Q: The target is cell division protein ZapA from Clostridia, possibly just one domain of it: MEEKKDMQKVAVRIFDEEYIVKGNEQAEYMEMLAAYVDKRMRMISQRNKYLSATKVAVLTALNLADDLNKLQEDYDELVKMIEEDKKNKKE

The starting antibody Fv, with heavy chain (HC) and light chain (LC) each numbered sequentially, is: VH: EVQLVESGGGLVKPGGSLRLSCAASGFTLSRSVMHWVRQAPGKGLEWVSSIDRRHDFAYYADSVKGRFTISRDNSGNSLFLQMNSLRVEDTAVYYCARETPVLAGGKLVPSLENWGQGTLVTVSS VL: QSVLTQTPSASGTPGQRVTISCSGSRSNIGFGAIYWFQQFPGAAPQLLIYRDDQRPSGVPARFSGSKSDTSASLAISGLRSEDEAHYYCAASNFVFPEVVFGGGTKVTVL

Modelled complex:
Amino acid sequence: MEEKKDMQKVAVRIFDEEYIVKGNEQAEYMEMLAAYVDKRMRMISQRNKYLSATKVAVLTALNLADDLNKLQEDYDELVKMIEEDKKNKKE
Amino acid sequence: EVQLVESGGGLVKPGGSLRLSCAASGFTLSRSVMHWVRQAPGKGLEWVSSIDRRHDFAYYADSVKGRFTISRDNSGNSLFLQMNSLRVEDTAVYYCARETPVLAGGKLVPSLENWGQGTLVTVSS
Amino acid sequence: QSVLTQTPSASGTPGQRVTISCSGSRSNIGFGAIYWFQQFPGAAPQLLIYRDDQRPSGVPARFSGSKSDTSASLAISGLRSEDEAHYYCAASNFVFPEVVFGGGTKVTVL
């Protein structure tokens, strides 16, 4: 008996390989994530020719981790700016 | 205050080249996603190209891929669009626009509030 | 051309409510962030709405945005003569930095 009847699964292609992605998200969402990862891997491969697909994937993951960290920095900066705007409003 | 000023537009024959510049002030350009958006006379807005933050990954509309190159110069706080093999259908006003994260409802979301005034490119025989 | 479809025109008299529609797909509207821009002749686009229903500072509350899985709407309540302009919807992907524009709607104030 299927355990997760609300779970979606979708076949996607990433860097010329096929994967089955399972999750509780809509199929179009998972396809969009796969297209994004595929595009980033191809861009990194173009800059780093002759790397194995595994190394391209690792570099892609490092780039995405860096993007995540920079988004956290943006969030912290914006919270700080909102606190400063509240101070200035007292004038 | 944030300002974006485009320059480098002009009249060019089909097959020619132009380089557009966008001088940025009031923010660090390398920390923003930057866009080129064009508008043909009497027509709507069309996305052309984007460059991501700090990785310099570039994205292009299919209509310009292989002919246009987006880049930036961090020391000069400027964005560029190199346009090669120009066609009559590339005739448009070209805008640069800044995408920046903002907080809305406790979430980090992109905003496209900052636009330049545009520079006209005319491709004609 | 454009993957977002707008009706080309809309009109109303002062004080009326005008609604502009923008049709697309789940991938660009449902999962994306929707923008609305106002553009006067000879000027750069000006942001009215970002992230579906958020107004930047200085945009009057009579402009409001909403969306569903495949469509977005801009409502202009209390229509004024200065609202006569072109209005563009746009969608950004949450992961790609590209922006897709609709074809625009000319709003005429009668």

A: All the structures and binding effects that follow come from computation, not from measurement.

Q: What does HC F57M + HC P101H do to the starting design?

A: The pair is predicted to be strongly deleterious. In the starting design, HC F57 in CDR-H2 lies against target R40, M43, I44 and R47, while HC P101 in CDR-H3 rests on target D74. The mutant cannot be placed reliably on the target, so its contacts are unknown. Trading a broad ring for a flexible chain could cost packing, and removing a proline could loosen the loop, but the two effects cannot be separated. The starting design stays.

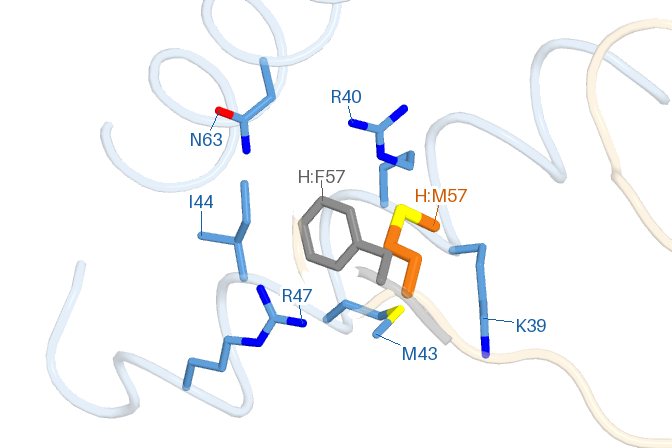
HC F57M beside target R40, M43, I44 and R47, with the old side chain in gray, the new one in orange and target residues in blue. Dashes in these pictures mark polar contacts in a single prediction; the text goes by what most predictions agree on, which may be fewer bonds.

Q: How does HC Y59H fare?

A: It is predicted to be neutral. The tyrosine, in CDR-H2, packs against target K39 and M43. Histidine keeps the M43 contact and meets K39 through a hydrogen bond instead. The smaller, more polar ring seems to make an even trade, and the replacement is not kept.

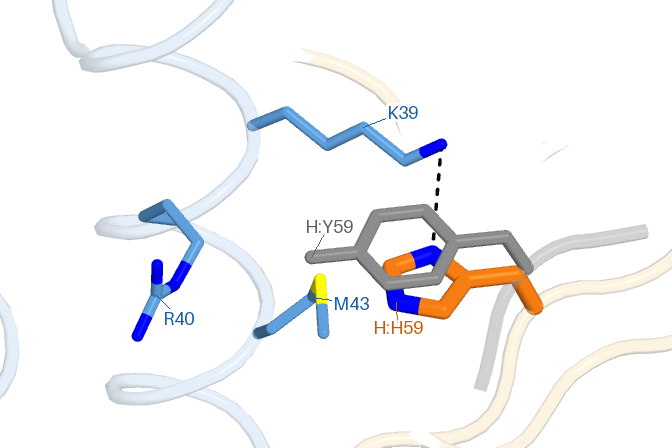
HC Y59H with target K39, R40 and M43.

Q: And its neighbor, HC A58H?

A: The calculation sees essentially no difference. Alanine only grazes target M43, and histidine does the same. The added ring apparently finds nothing to engage, so the starting design remains the best design so far.

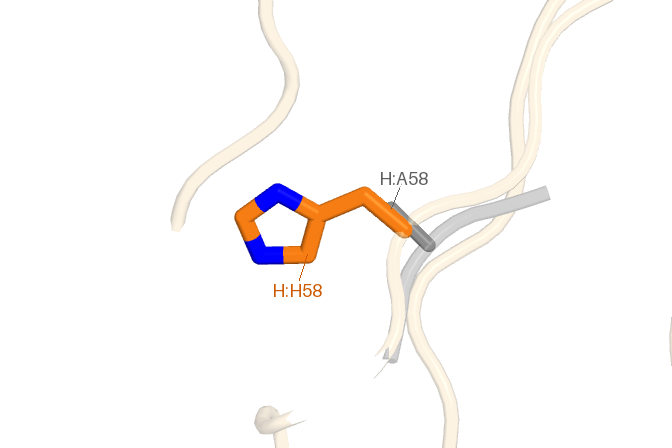
HC A58H, with no target residue close enough to be drawn.

Q: What about HC P101L + LC F94D?

A: This mutant is disfavored by the calculation and is set aside. HC P101 had rested on target D74, whereas LC F94, in CDR-L3, had no consistent contact with the target. No dependable bound arrangement emerges for the mutant, so the contacts cannot say whether the leucine, the new negative charge or their combination is responsible.

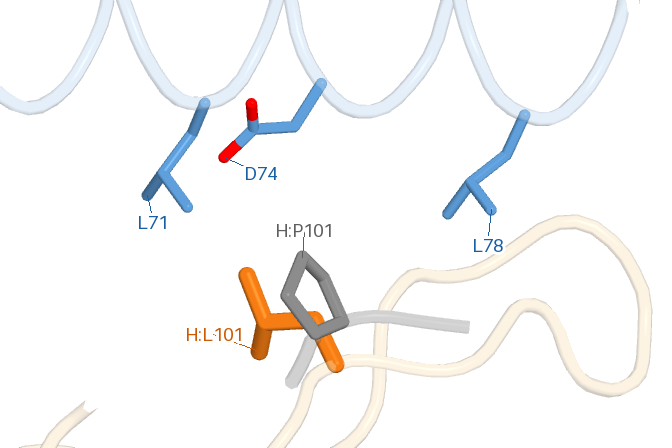
HC P101L with target L71, D74 and L78.

Q: What happens with HC R31F + LC S27D?

A: The predicted effect is strongly deleterious. HC R31, in CDR-H1, forms a salt bridge with target E77, which phenylalanine cannot do. LC S27, in CDR-L1, has no lasting target contact. Losing a positive charge beside an acidic stretch of helix is a plausible cause, but the mutant's position on the target is uncertain and the aspartate may also contribute. Neither replacement is kept.

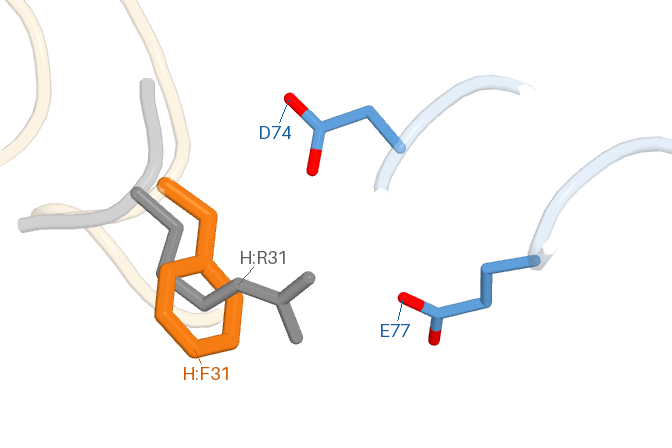
HC R31F with target D74 and E77.

Q: What does LC V95L do?

A: It is predicted to be beneficial. Valine at this CDR-L3 position packs against target Y36. Leucine, longer by one carbon, keeps that contact and also reaches target M32, one helical turn away. The extra reach probably lets it cover more of this hydrophobic patch. With LC V95L carried forward, this is now the best design so far.

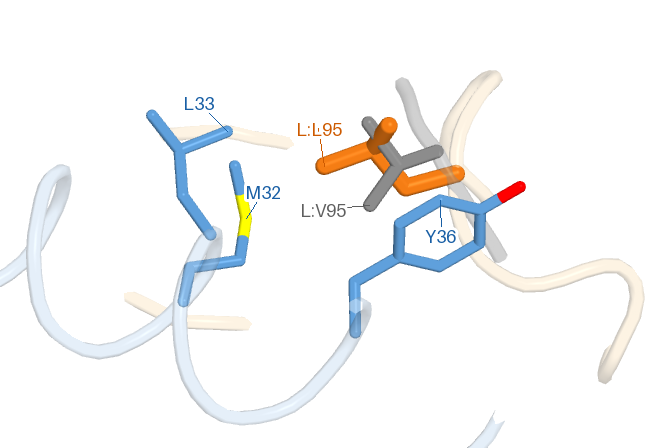
LC V95L with target M32, L33 and Y36.

Q: On that background, how does HC F57Y + LC F96L compare?

A: The calculation disfavors it. Tyrosine at HC 57 still lies against target R40, M43 and R47 and adds a hydrogen bond to N63, but it loses I44. In CDR-L3, leucine at LC 96 keeps target Y36 and K39 but misses A35, which the phenylalanine reached. LC L95 also loses target M32. The new hydrogen bond seems not to repay the lost hydrophobic packing, though neither replacement can be blamed alone. Both are dropped.

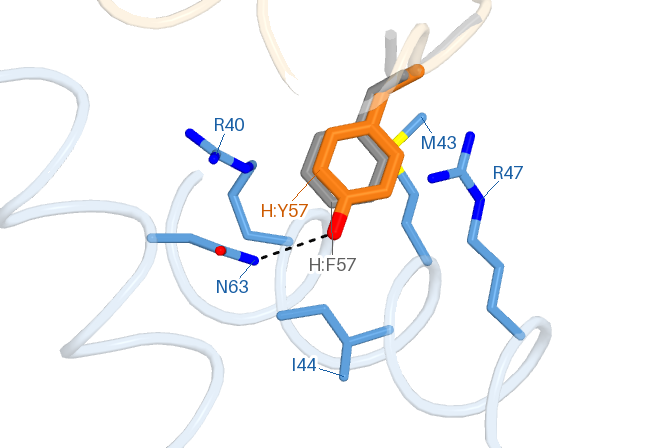
HC F57Y with target R40, M43, I44, R47 and N63.

Q: What does HC F57M + HC P101H give with LC L95 in place?

A: It is predicted to be deleterious against the best design so far, and this time the contacts can be read. Methionine at HC 57 holds target R40 and M43 but lets go of I44 and R47. Histidine at HC 101 merely brushes target L71, D74 and L78, where proline had packed against D74. HC H55 also loses its hydrogen bond to target D67. Both heavy-chain loops appear to fit less closely, and the pair is not adopted.

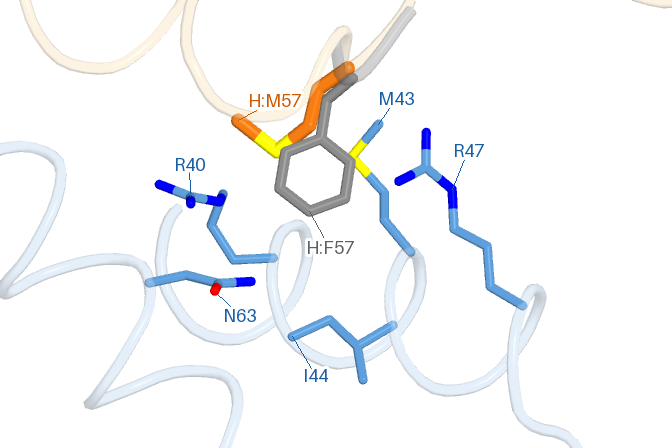
HC F57M with target R40, M43, I44, R47 and N63.

Q: How about LC N93Q + LC F96K?

A: This CDR-L3 pair is disfavored. At LC 93, asparagine and glutamine both make only glancing contact with target M32. The visible change is at LC 96, where phenylalanine packs against target A35, Y36 and K39 and lysine makes no stable contact. A charged chain is a poor substitute for a ring on that surface, and target K39 may repel it. That makes the lysine the likelier cause, although it is not tested alone. The best design so far is unchanged.

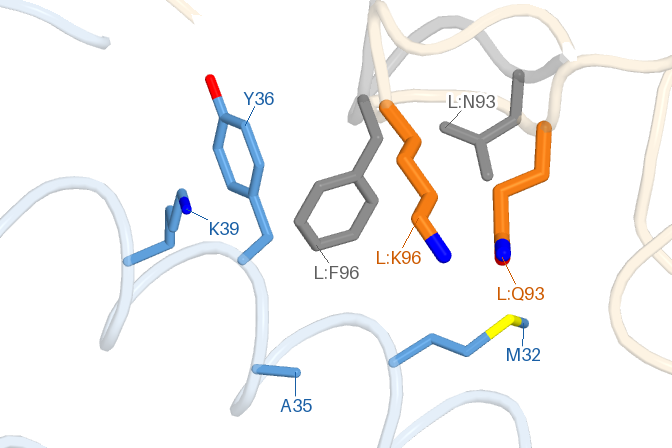
LC N93Q + LC F96K with target M32, A35, Y36 and K39.

Q: What is the effect of HC L103F?

A: It is predicted to be deleterious. This CDR-H3 leucine nestles among target Y75, L78, V79 and I82. Phenylalanine retains only Y75 and I82, and far across the interface LC R26 stops packing against target E28. The site seems to suit a branched aliphatic side chain better than a larger, flat ring, so leucine stays.

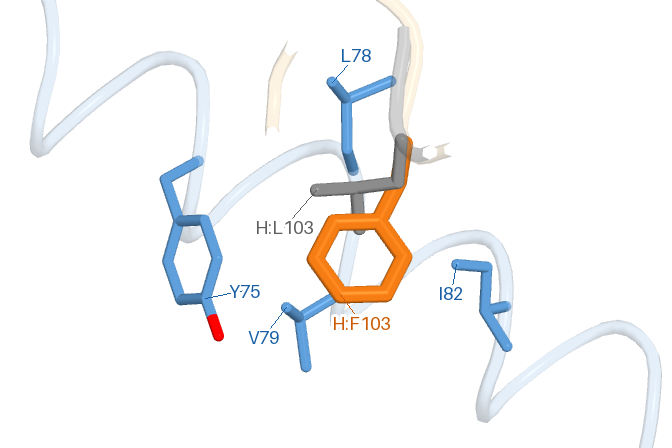
HC L103F with target Y75, L78, V79 and I82.

Q: And HC F57I by itself?

A: The calculation disfavors this one too. Isoleucine touches target R40 and M43 but falls short of I44 and R47, and neighboring HC D56 loses its backbone hydrogen bond to R47. As a lone replacement, it suggests that being hydrophobic is not enough here. The ring probably spans the patch and helps hold CDR-H2 in position. Phenylalanine is retained.

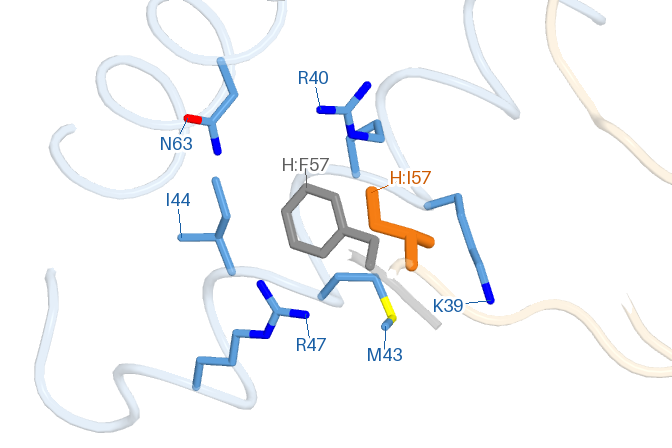
HC F57I with target K39, R40, M43, I44, R47 and N63.

Q: What comes of HC R54Y + LC R26P?

A: The combination is favored by the calculation. In the best design so far, HC R54 in CDR-H2 packs against target D67, K70 and L71. Tyrosine still packs against D67 and K70, and adds hydrogen bonds to D74 and to the backbone of K70 and L71. HC R31 trades its salt bridge with target E77 for one with E73, and gains a hydrogen bond to the K70 backbone.

There are costs. Proline at LC 26, in CDR-L1, gives up all the arginine's contacts, including a hydrogen bond to target Q26 and a salt bridge with E28. HC R53 loses its salt bridge with target D74, and LC F31 loses target M32. The new network around the tyrosine may outweigh these losses, but the proline could also help by stiffening its loop. Both replacements are carried forward.

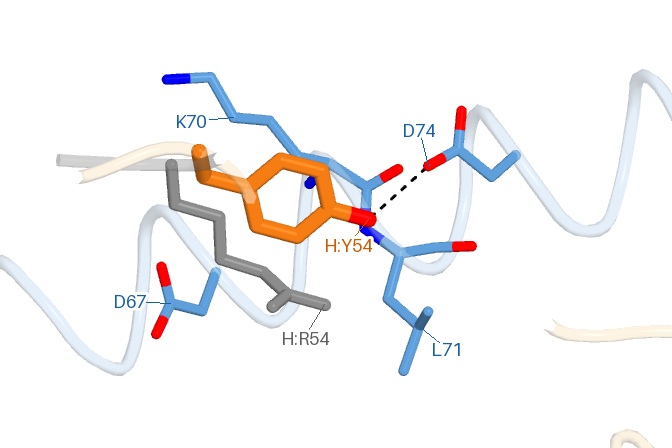
HC R54Y with target D67, K70, L71 and D74.

Q: From there, what does HC D56E + HC F57L do?

A: It is predicted to be deleterious. Glutamate at HC 56 preserves the backbone hydrogen bond to target R47. Leucine at HC 57 keeps target R40 and M43 but loses I44 and R47, as methionine and isoleucine did, and HC Y54 loses its hydrogen bond to the target K70 backbone. The pattern points to the missing ring, without clearing the glutamate. Neither is kept.

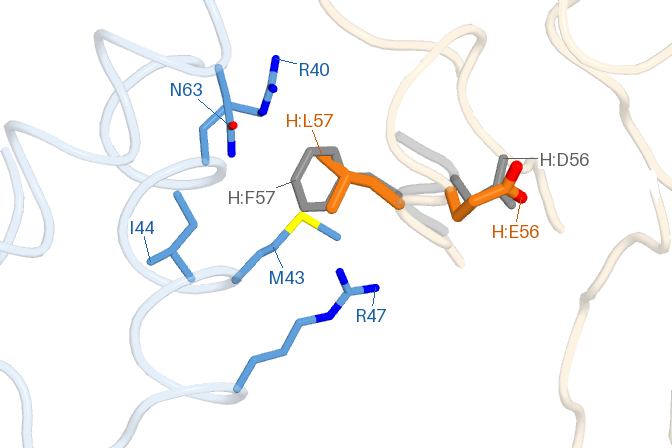
HC D56E + HC F57L with target R40, M43, I44, R47 and N63.

Q: How does HC P101L + LC F31Y fare?

A: This mutant is predicted to be beneficial. In CDR-L1, phenylalanine at LC 31 lies against target Q26, E28 and Y29. Tyrosine keeps E28 and Y29 and exchanges Q26 for M32. At HC 101, proline by now only skims target L71 and L78, and leucine does little more, also brushing D74. Nearby, HC R31 gains packing against target K70, and HC Y54 against L71 and D74, though it loses its hydrogen bond to the L71 backbone.

Closer packing may explain the gain, but neither replacement can claim it alone. HC P101L was disfavored earlier with LC F94D, which shows how little a pair reveals about each member. Both new residues join the best design so far.

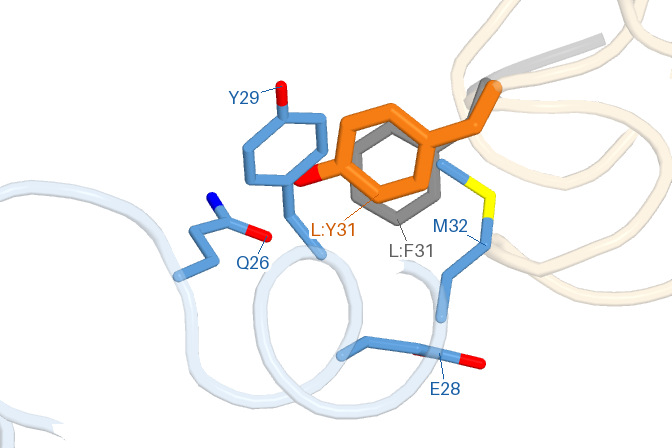
LC F31Y with target Q26, E28, Y29 and M32.

Q: What about HC Y54M?

A: It is disfavored by the calculation. Methionine still packs against target D67, K70 and L71, but the contact with D74 disappears, as do the hydrogen bonds to D74 and the K70 backbone. Adjacent HC H55 also loses its hydrogen bonds to target N63 and D66 and its packing against D66. This suggests that tyrosine's ring and hydroxyl anchor the loop in a way a flexible nonpolar chain cannot. Tyrosine stays.

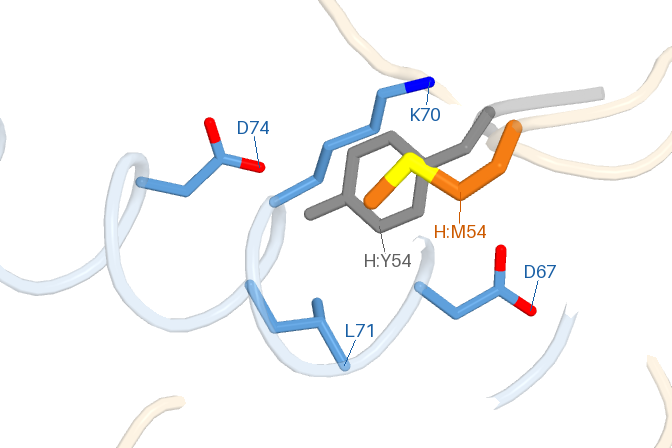
HC Y54M with target D67, K70, L71 and D74.

Q: Which design is best overall?

A: The one carrying HC R54Y + HC P101L + LC R26P + LC F31Y + LC V95L. The calculation strongly favors it over the starting design, and its interface is predicted with confidence. Its sequence is: VH: EVQLVESGGGLVKPGGSLRLSCAASGFTLSRSVMHWVRQAPGKGLEWVSSIDRYHDFAYYADSVKGRFTISRDNSGNSLFLQMNSLRVEDTAVYYCARETLVLAGGKLVPSLENWGQGTLVTVSS VL: QSVLTQTPSASGTPGQRVTISCSGSPSNIGYGAIYWFQQFPGAAPQLLIYRDDQRPSGVPARFSGSKSDTSASLAISGLRSEDEAHYYCAASNFLFPEVVFGGGTKVTVL

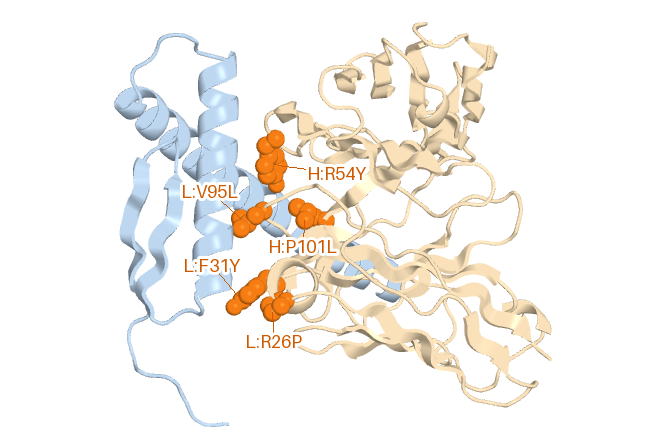
The whole final complex, with the target in pale blue, the binder in pale orange and the side chains that differ from the start as orange spheres.

Q: What does this target want from a binder?

A: The predictions favor well-fitted hydrophobic side chains on its helices, joined by a polar network. On the heavy chain, they favor phenylalanine at HC 57, spanning target R40, M43, I44 and R47, and leucine at HC 103, among target Y75, L78, V79 and I82, with HC L108 against target L71 and Y75. On the light chain, they favor leucine at LC 95 to reach both target M32 and Y36, flanked in the best design by the aromatic LC F96 and LC Y31.

Along the largely acidic stretch from target N63 to D74, the favored design uses HC Y54 and HC H55 for both packing and hydrogen bonds, and HC R31 for salt bridges to E73 and D74. HC 58 and HC 59 each tolerate histidine without predicted gain.

The predictions argue against isoleucine at HC 57, phenylalanine at HC 103 and methionine at HC 54. Less certainly, because these changes come only in pairs, they also discourage methionine, leucine or tyrosine at HC 57, lysine or leucine at LC 96, and removing the positive charge at HC 31.